The target is immunity protein 53 of a polymorphic toxin system from Micromonosporaceae.

Target sequence: MDQYEGRGWLDWWANSSTLLGSAEVTVVITASDTEWNAQAQLISEDDDERDGFAFLCDLDPVFTLRFEDGSTIPVMVHRDSDDLIKLTQRIGPTHRSIDHQIDL

Starting nanobody, numbered sequentially: EVQLVESGGGLVQPGGSLTLSCAASGFIFFLSSMAWYRQAPGKKRELVAGIDNNRSTEYMDSVKGRFTISRDNAKNSVYLQMNSLRAEDTAVYYCAREVLEYGDYVRTVDSWGQGTLVTVSS

This is the structural model for those sequences.
């Protein structure tokens, strides 16, 4: 049983080169041979930052979870409450074709 | 500092087996994606096998059914079991940590080991 508790960032990539949002979180991960469980909480209490994160989740809940040591995990974000975020691992390619929709 | 130290290379006859090991340090291993690459003389370095943090695996076509990648998170180690070895498997084998660049659109190696030589000779 492996456990991690620490900082992370949920990065939202609009395409291969455009990072539209990055939310710092505290994350708790428990992993074993057969299961992976992750929960996160946004560190920021700024309403605009929290609203921005919620907007991106509603648009597409696929994020890259990044750690201080450089490791990255593709995740799906599930918001159970304003303060609790569940993360499940996304399998396969996780990219978007929305760069033209963002008016970049 | 990320360190990846390979071992287990050597000389083996065709049809033989070897187990490669990679001891990792300097990062939180169970969160990582790890891979084995190889480079034969005169060829580009190529992915052999990969294993992500959820133990999902991938293999190049020519080694499927013969090679098995595995990880032991308690020992911070990744392994490559190589069975039914052929002369074409002769190469320097490298342990690598992979990260997702530009989201997860491009996998890239951010850390390499120094390599271990595998020679398959009749």
């Amino acid at each position: 049983m492996d456990q991690y508790e620490g900082r992370g960032w949920l990065d939202w990539w609009a395409n291969s080169s455009t990072l539209l949002g990055s939310a710092e979180v505290t994350v708790v991960i428990t992993a074993s041979d057969t299961e992976w469980n992750a929960q996160a909480q946004l560190i920021s209490e700024d309403d605009d930052e929290r609203d921005g994160f919620a907007f991106l989740c509603d648009l597409d809940p696929v994020f890259t979870l990044r750690f201080e040591d450089g490791s990255t995990i593709p995740v799906m974000v599930h918001r159970d409450s304003d303060d609790l975020i569940k993360l499940t691992q996304r399998i396969g390619p996780t990219h978007r074709s929305i760069d033209h929709q963002i008016d970049l | 500092e990320v360190q990846l130290v390979e071992s287990g290379g050597g000389l083996v006859q065709p049809g033989g087996s070897l187990t490669l090991s990679c001891a990792a340090s300097g990062f939180i291993f169970f969160l990582s994606s790890m891979a084995w690459y190889r480079q034969a003389p005169g060829k580009k370095r190529e992915l052999v096998a990969g294993i992500d943090n959820n133990r999902s695996t991938e293999y190049m076509d020519s080694v499927k059914g013969r090679f098995t990648i595995s990880r032991d998170n308690a020992k911070n180690s990744v392994y490559l079991q190589m069975n039914s070895l052929r002369a074409e498997d002769t190469a320097v084998y490298y342990c690598a940590r992979e990260v997702l660049e530009y989201g997860d659109y491009v996998r890239t190696v951010d850390s390499w080991g120094q390599g271990t030589l595998v020679t398959v000779s009749s």

Nothing here was measured: all structures and binding effects are computational predictions.

## Step 1: S32N and N54R

Binder S32 in CDR1 grazed target S71, while N54 in CDR2 rested against target Q89. The way I see it, this pair was a predicted gain for binding, and it became the working design.

N32 hydrogen-bonded to target S71, and R54 reached target W36 as well as Q89. Longer side chains probably bridged small gaps, though neither replacement was tested alone.

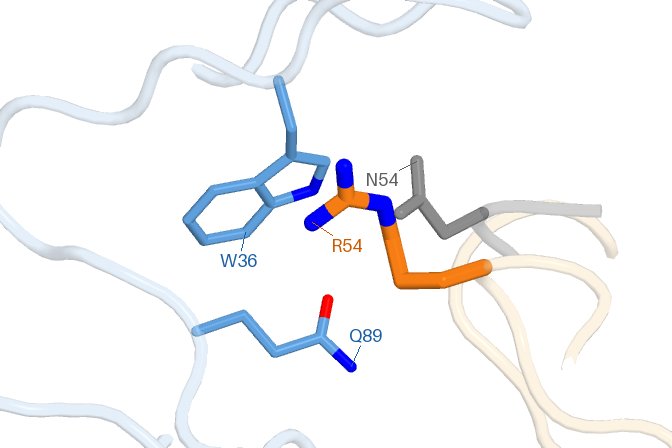
N54R beside target W36 and Q89, with the old side chain gray, the new one orange and target residues blue. Here and below, any dashes link polar atoms that lie close in one sampled model; the description keeps to bonds found in a majority of the models.

## Step 2: Y102G

Y102, in the binder's CDR3, lay against target W13 and S16. Honestly, the Y102G mutant looked like an improvement in predicted binding, and it was kept.

Glycine itself made little contact, but the pose shifted and binder G103 formed backbone hydrogen bonds with target N15 and S16. Removing the ring likely let the loop settle closer.

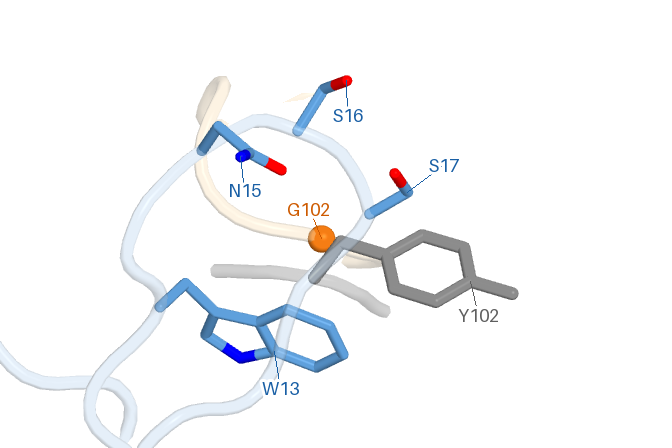
Y102G with target W13, N15, S16 and S17.

## Step 3: L100I

In CDR3, L100 touched target T72, I73 and P74, and its backbone hydrogen-bonded to T72. It would seem that L100I left predicted affinity about where it was, so leucine stayed.

Isoleucine lost the packing but kept the hydrogen bond, suggesting that exact side-chain shape mattered little here.

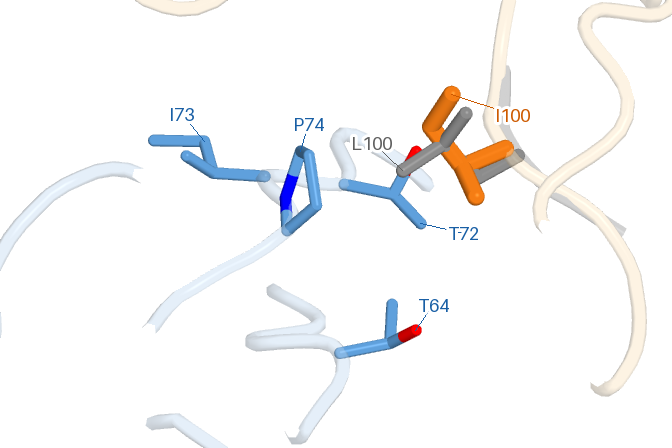
L100I with target T64, T72, I73 and P74.

## Step 4: R54N and R107L

Binder R54 now leaned only on target Q89, and R107 in CDR3 had no steady partner. To my eye, the pair was a non-event for predicted binding, and it was not adopted.

N54 hydrogen-bonded to target Q89. L107 packed against target T94 and R96 and paired its backbone with H95 and S97. Meanwhile, binder G103 lost its bond to target N15, so gains and losses may have cancelled.

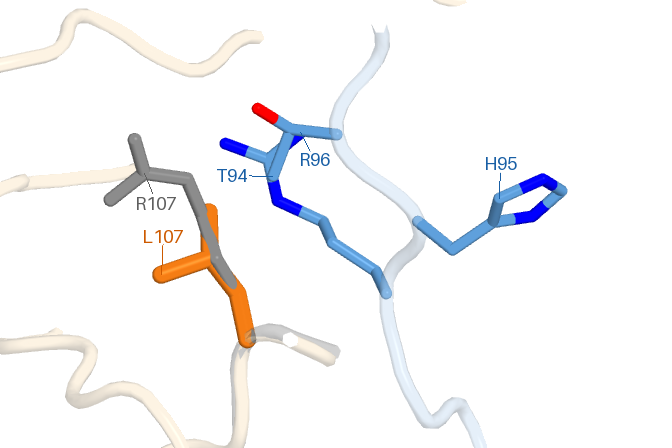
R107L with target T94, H95 and R96.

## Step 5: R107L

This time the unengaged binder R107 was replaced alone. Honestly, the mutant looked like a wash in the predictions, and arginine stayed.

Leucine made the same contacts as in step 4, and why they brought no benefit was unclear. Comparing the two steps also suggested that asparagine was tolerated at binder position 54 at this stage.

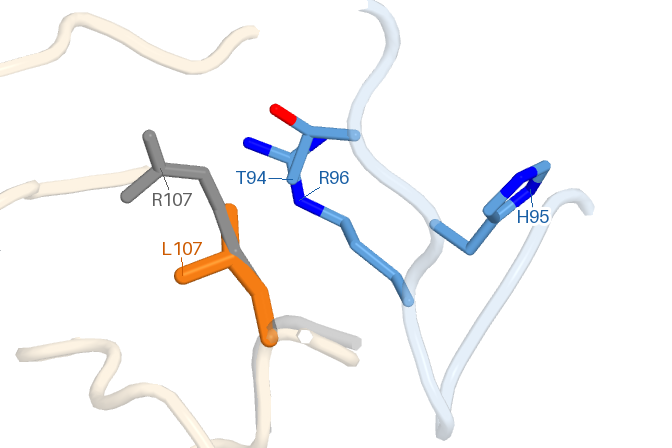
R107L alone, with target T94, H95 and R96.

## Step 6: F30M

F30 in CDR1 covered target D2, Q3, Y4, I29 and A31. It would seem that F30M left computed affinity lower, so it was dropped.

Methionine still touched the first three but missed target I29 and A31. A flexible chain probably covered these strands less well than a broad, rigid ring.

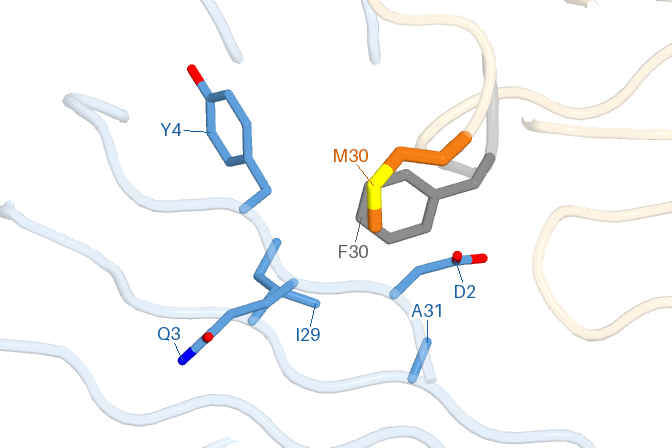
F30M with target D2, Q3, Y4, I29 and A31.

## Step 7: L100I, E101S and Y105D

Within CDR3, L100 lay along target T72 to P74, E101 had no steady contact, and Y105 touched target V62 and P74. The way I see it, the trio was a gain for modelled binding, and all three entered the working design.

D105 formed a salt bridge with target R90. I100 packed against target T64 and P74 and kept its backbone bond, while S101 stayed unengaged. The new charge pair is a plausible explanation, but it was never isolated.

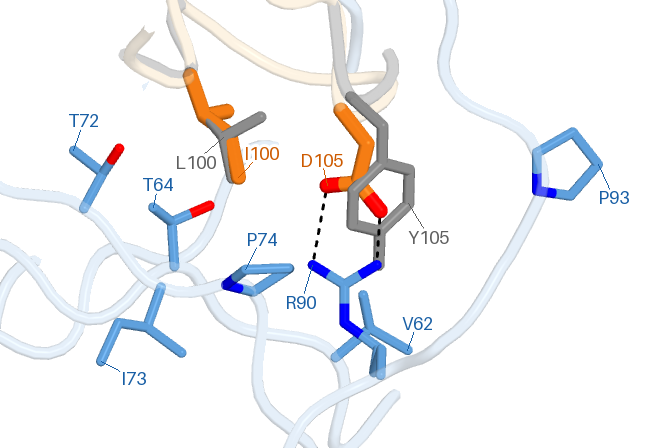
Y105D and L100I with target V62, T64, T72, I73, P74, R90 and P93.

## Step 8: N32S and R54G

Binder N32 hydrogen-bonded to target S71, and R54 lay against target W36 and Q89. Frankly, this mutant looked like a big step backward in predicted binding, and it was discarded.

S32 only brushed target S71, and G54 hardly reached target Q89. The shorter residues apparently reopened the gaps closed in step 1, though their shares of the loss were unknown.

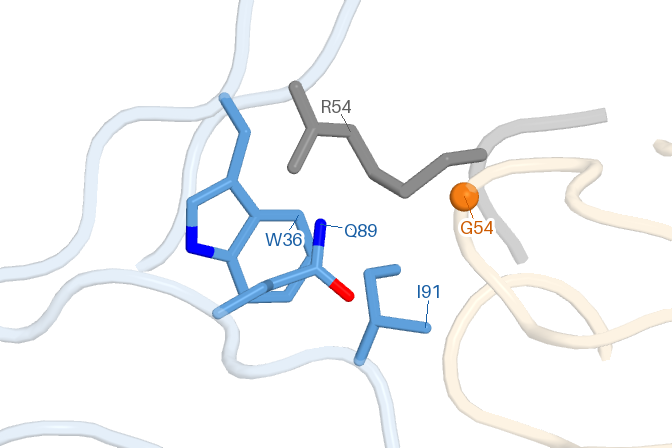
R54G with target W36, Q89 and I91.

## Step 9: E98L

E98 in CDR3 packed against target R96 and formed a salt bridge with it. It would seem that E98L left predicted affinity lower, so glutamate stayed.

Leucine found no lasting contact. Binder L47 and E58 also lost target R96, and binder Y37 lost target I98. The acid probably held this stretch of the target in place for several partners at once.

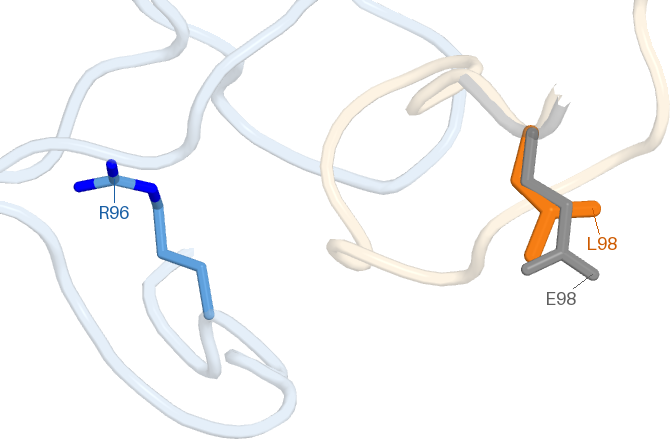
E98L with target R96.

## Step 10: I28N, E98V and G103Y

Binder I28 in CDR1 touched target Y4 and D69, E98 paired with target R96, and G103 bonded to the backbone of target S16. As I read it, the combination was a large predicted loss for binding, and none of it was kept.

N28 retained its backbone bond to target D69 but packed only against Y4. V98 lost target R96, and the same neighbouring contacts vanished as in step 9. Y103 touched target A14, N15, S16 and R96 in a shifted pose, without the backbone bond. Any of the three could have contributed.

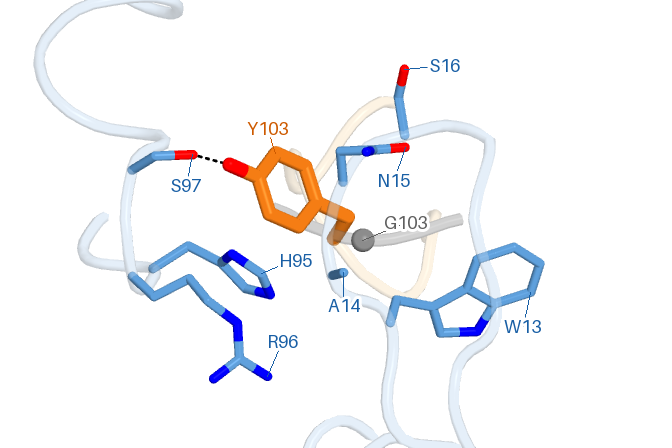
G103Y with target W13, A14, N15, S16, H95, R96 and S97.

## Step 11: I100L and V109P

Binder I100 sat against target T64 and P74. V109, also in CDR3, touched target Q101 and hydrogen-bonded to it through its own backbone. Honestly, the mutant looked like a step backward for computed binding, and it was set aside.

L100 kept its position's contacts, but P109 disengaged, and binder R107 lost the backbone bonds it had by now made with target H95 and S97. Proline lacks an amide hydrogen and restricts the backbone, so it may have disrupted this pairing, although it was not tested alone.

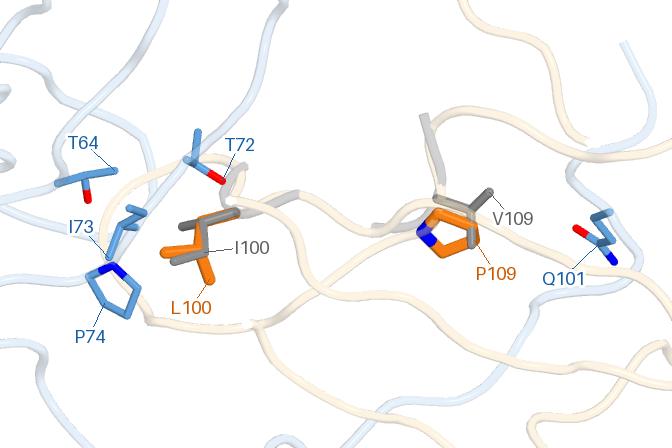
I100L and V109P with target T64, T72, I73, P74 and Q101.

## Step 12: G102Y and T108Q

In CDR3, G102 skimmed target W13 and S16, and T108 skimmed target S97 and Q101. It would seem that the pair left predicted affinity far lower, so the working design stood.

Y102 pressed against target W13, Q108 made no steady contact, and binder G103 lost its bond to target S16. That fit step 2, without ruling out a cost from T108Q.

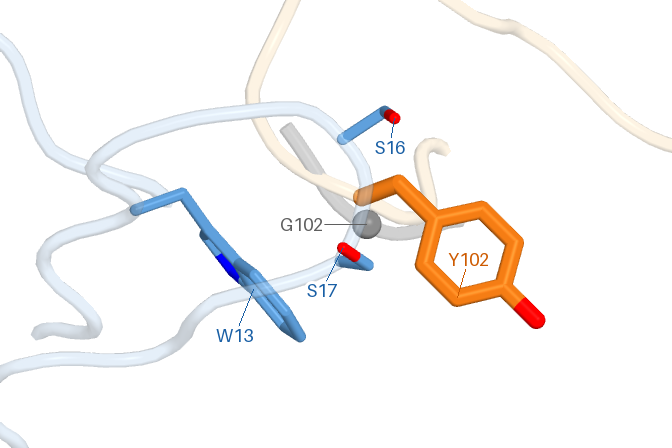
G102Y with target W13, S16 and S17.

## Step 13: G26P, G103D and D104F

G26 in CDR1 grazed target D69. In CDR3, G103 hydrogen-bonded to target S16, and D104 rested against that same serine. The way I see it, this was a severe loss for predicted binding, and it was rejected.

The complex could not be modelled reliably, so there were no contacts to explain it. Replacing two glycines might have restricted the shapes the loops could take.

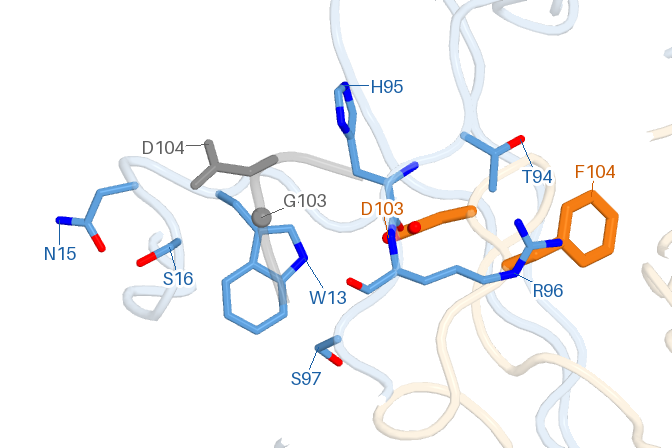
G103D and D104F laid onto the working design's pose, with target W13, N15, S16 and T94 to S97.

## Step 14: G102M

Binder G102, in light contact with target W13 and S16, was now replaced alone. Honestly, G102M looked like a major step backward in the predictions, and glycine stayed.

Methionine packed against target W13, as tyrosine had. With both flexible and aromatic side chains faring poorly, the position likely needed glycine's small size or backbone freedom.

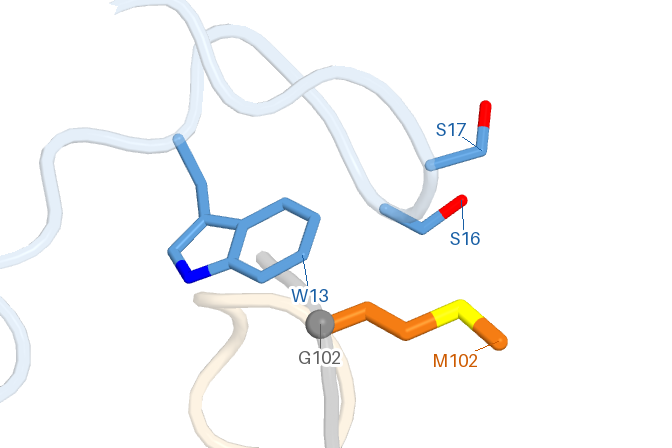
G102M with target W13, S16 and S17.

## Step 15: R54K

Binder R54 spanned target W36 and Q89. It would seem that R54K left modelled affinity lower, and it was not carried forward.

Lysine kept the charge and the Q89 contact but lost target W36, so charge alone seemed insufficient. A flat, hydrogen-bonding end group may matter more, which would also fit the earlier tolerance of asparagine.

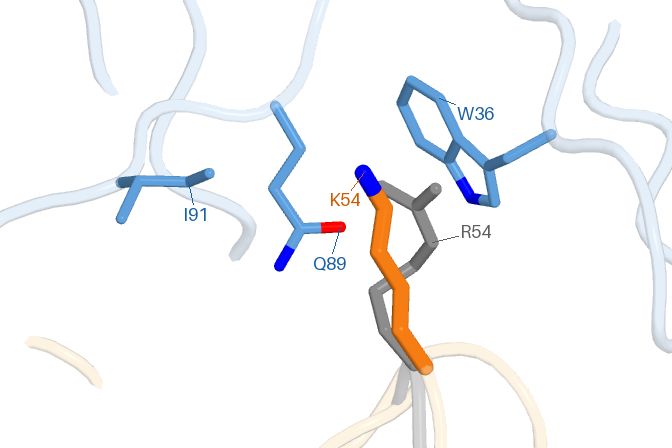
R54K with target W36, Q89 and I91.

## Step 16: F30T

Binder F30 lay across target D2, Q3, Y4 and A31. To my eye, F30T was a predicted loss for binding, so the ring stayed.

Threonine held no steady contact, probably because it was too short to reach the patch.

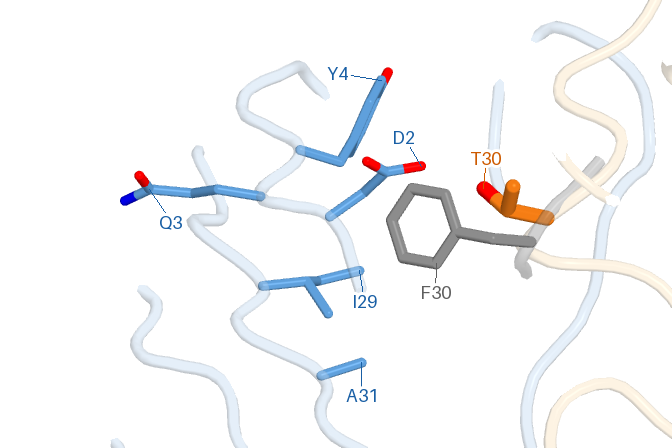
F30T with target D2, Q3, Y4, I29 and A31.

## Step 17: F30N

The same binder ring, over target D2, Q3, Y4 and A31, was swapped for asparagine. Honestly, F30N looked like a step backward for predicted binding, and it was dropped.

N30 merely brushed target D2, and contacts gained elsewhere did not compensate. All three replacements here pointed to a need for broad nonpolar coverage.

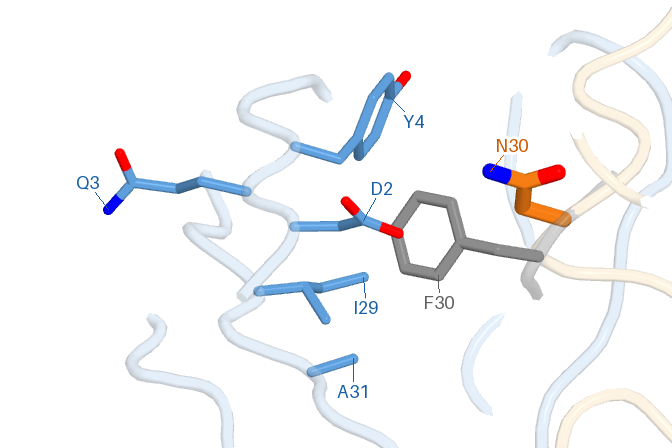
F30N with target D2, Q3, Y4, I29 and A31.

## The final design and what the predictions favor

The best design came from step 7 and carried S32N, N54R, L100I, E101S, Y102G and Y105D. Its predicted binding was far better than the starting nanobody's, and its interface was modelled with confidence.

Final sequence: EVQLVESGGGLVQPGGSLTLSCAASGFIFFLNSMAWYRQAPGKKRELVAGIDNRRSTEYMDSVKGRFTISRDNAKNSVYLQMNSLRAEDTAVYYCAREVISGGDDVRTVDSWGQGTLVTVSS

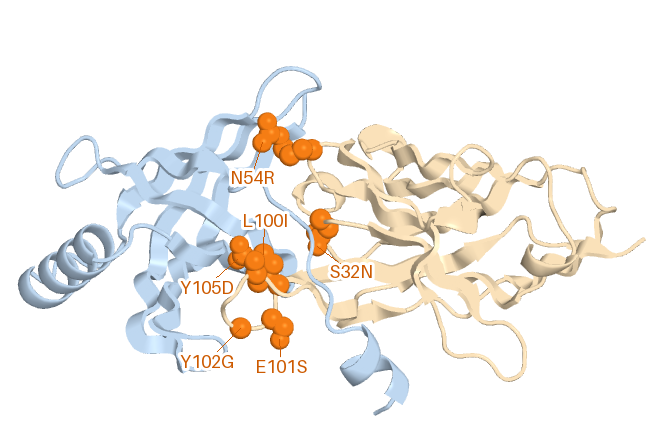
The final complex, with the target pale blue, the binder pale orange and side chains that differ from the start as orange spheres.

In CDR1 and CDR2, the predictions favor an aromatic ring at binder position 30 over target D2 to Y4 and A31, asparagine at 32 reaching target S71, and arginine at 54 against target W36 and Q89. In CDR3, they favor glycine at 102 and an acid at 98 facing target R96. An acid at 105 facing target R90 has support only as part of a combination, and position 100 appears to accept either leucine or isoleucine.

They also favor preserving the backbone hydrogen bonds from binder G103, R107 and V109 to target S16, H95, S97 and Q101. They disfavor bulk at 102, losing the ring at 30, losing the charge at 98 and lysine at 54. Replacing G103, placing proline at 109 and shortening 32 and 54 look risky too, though each was seen only alongside other replacements.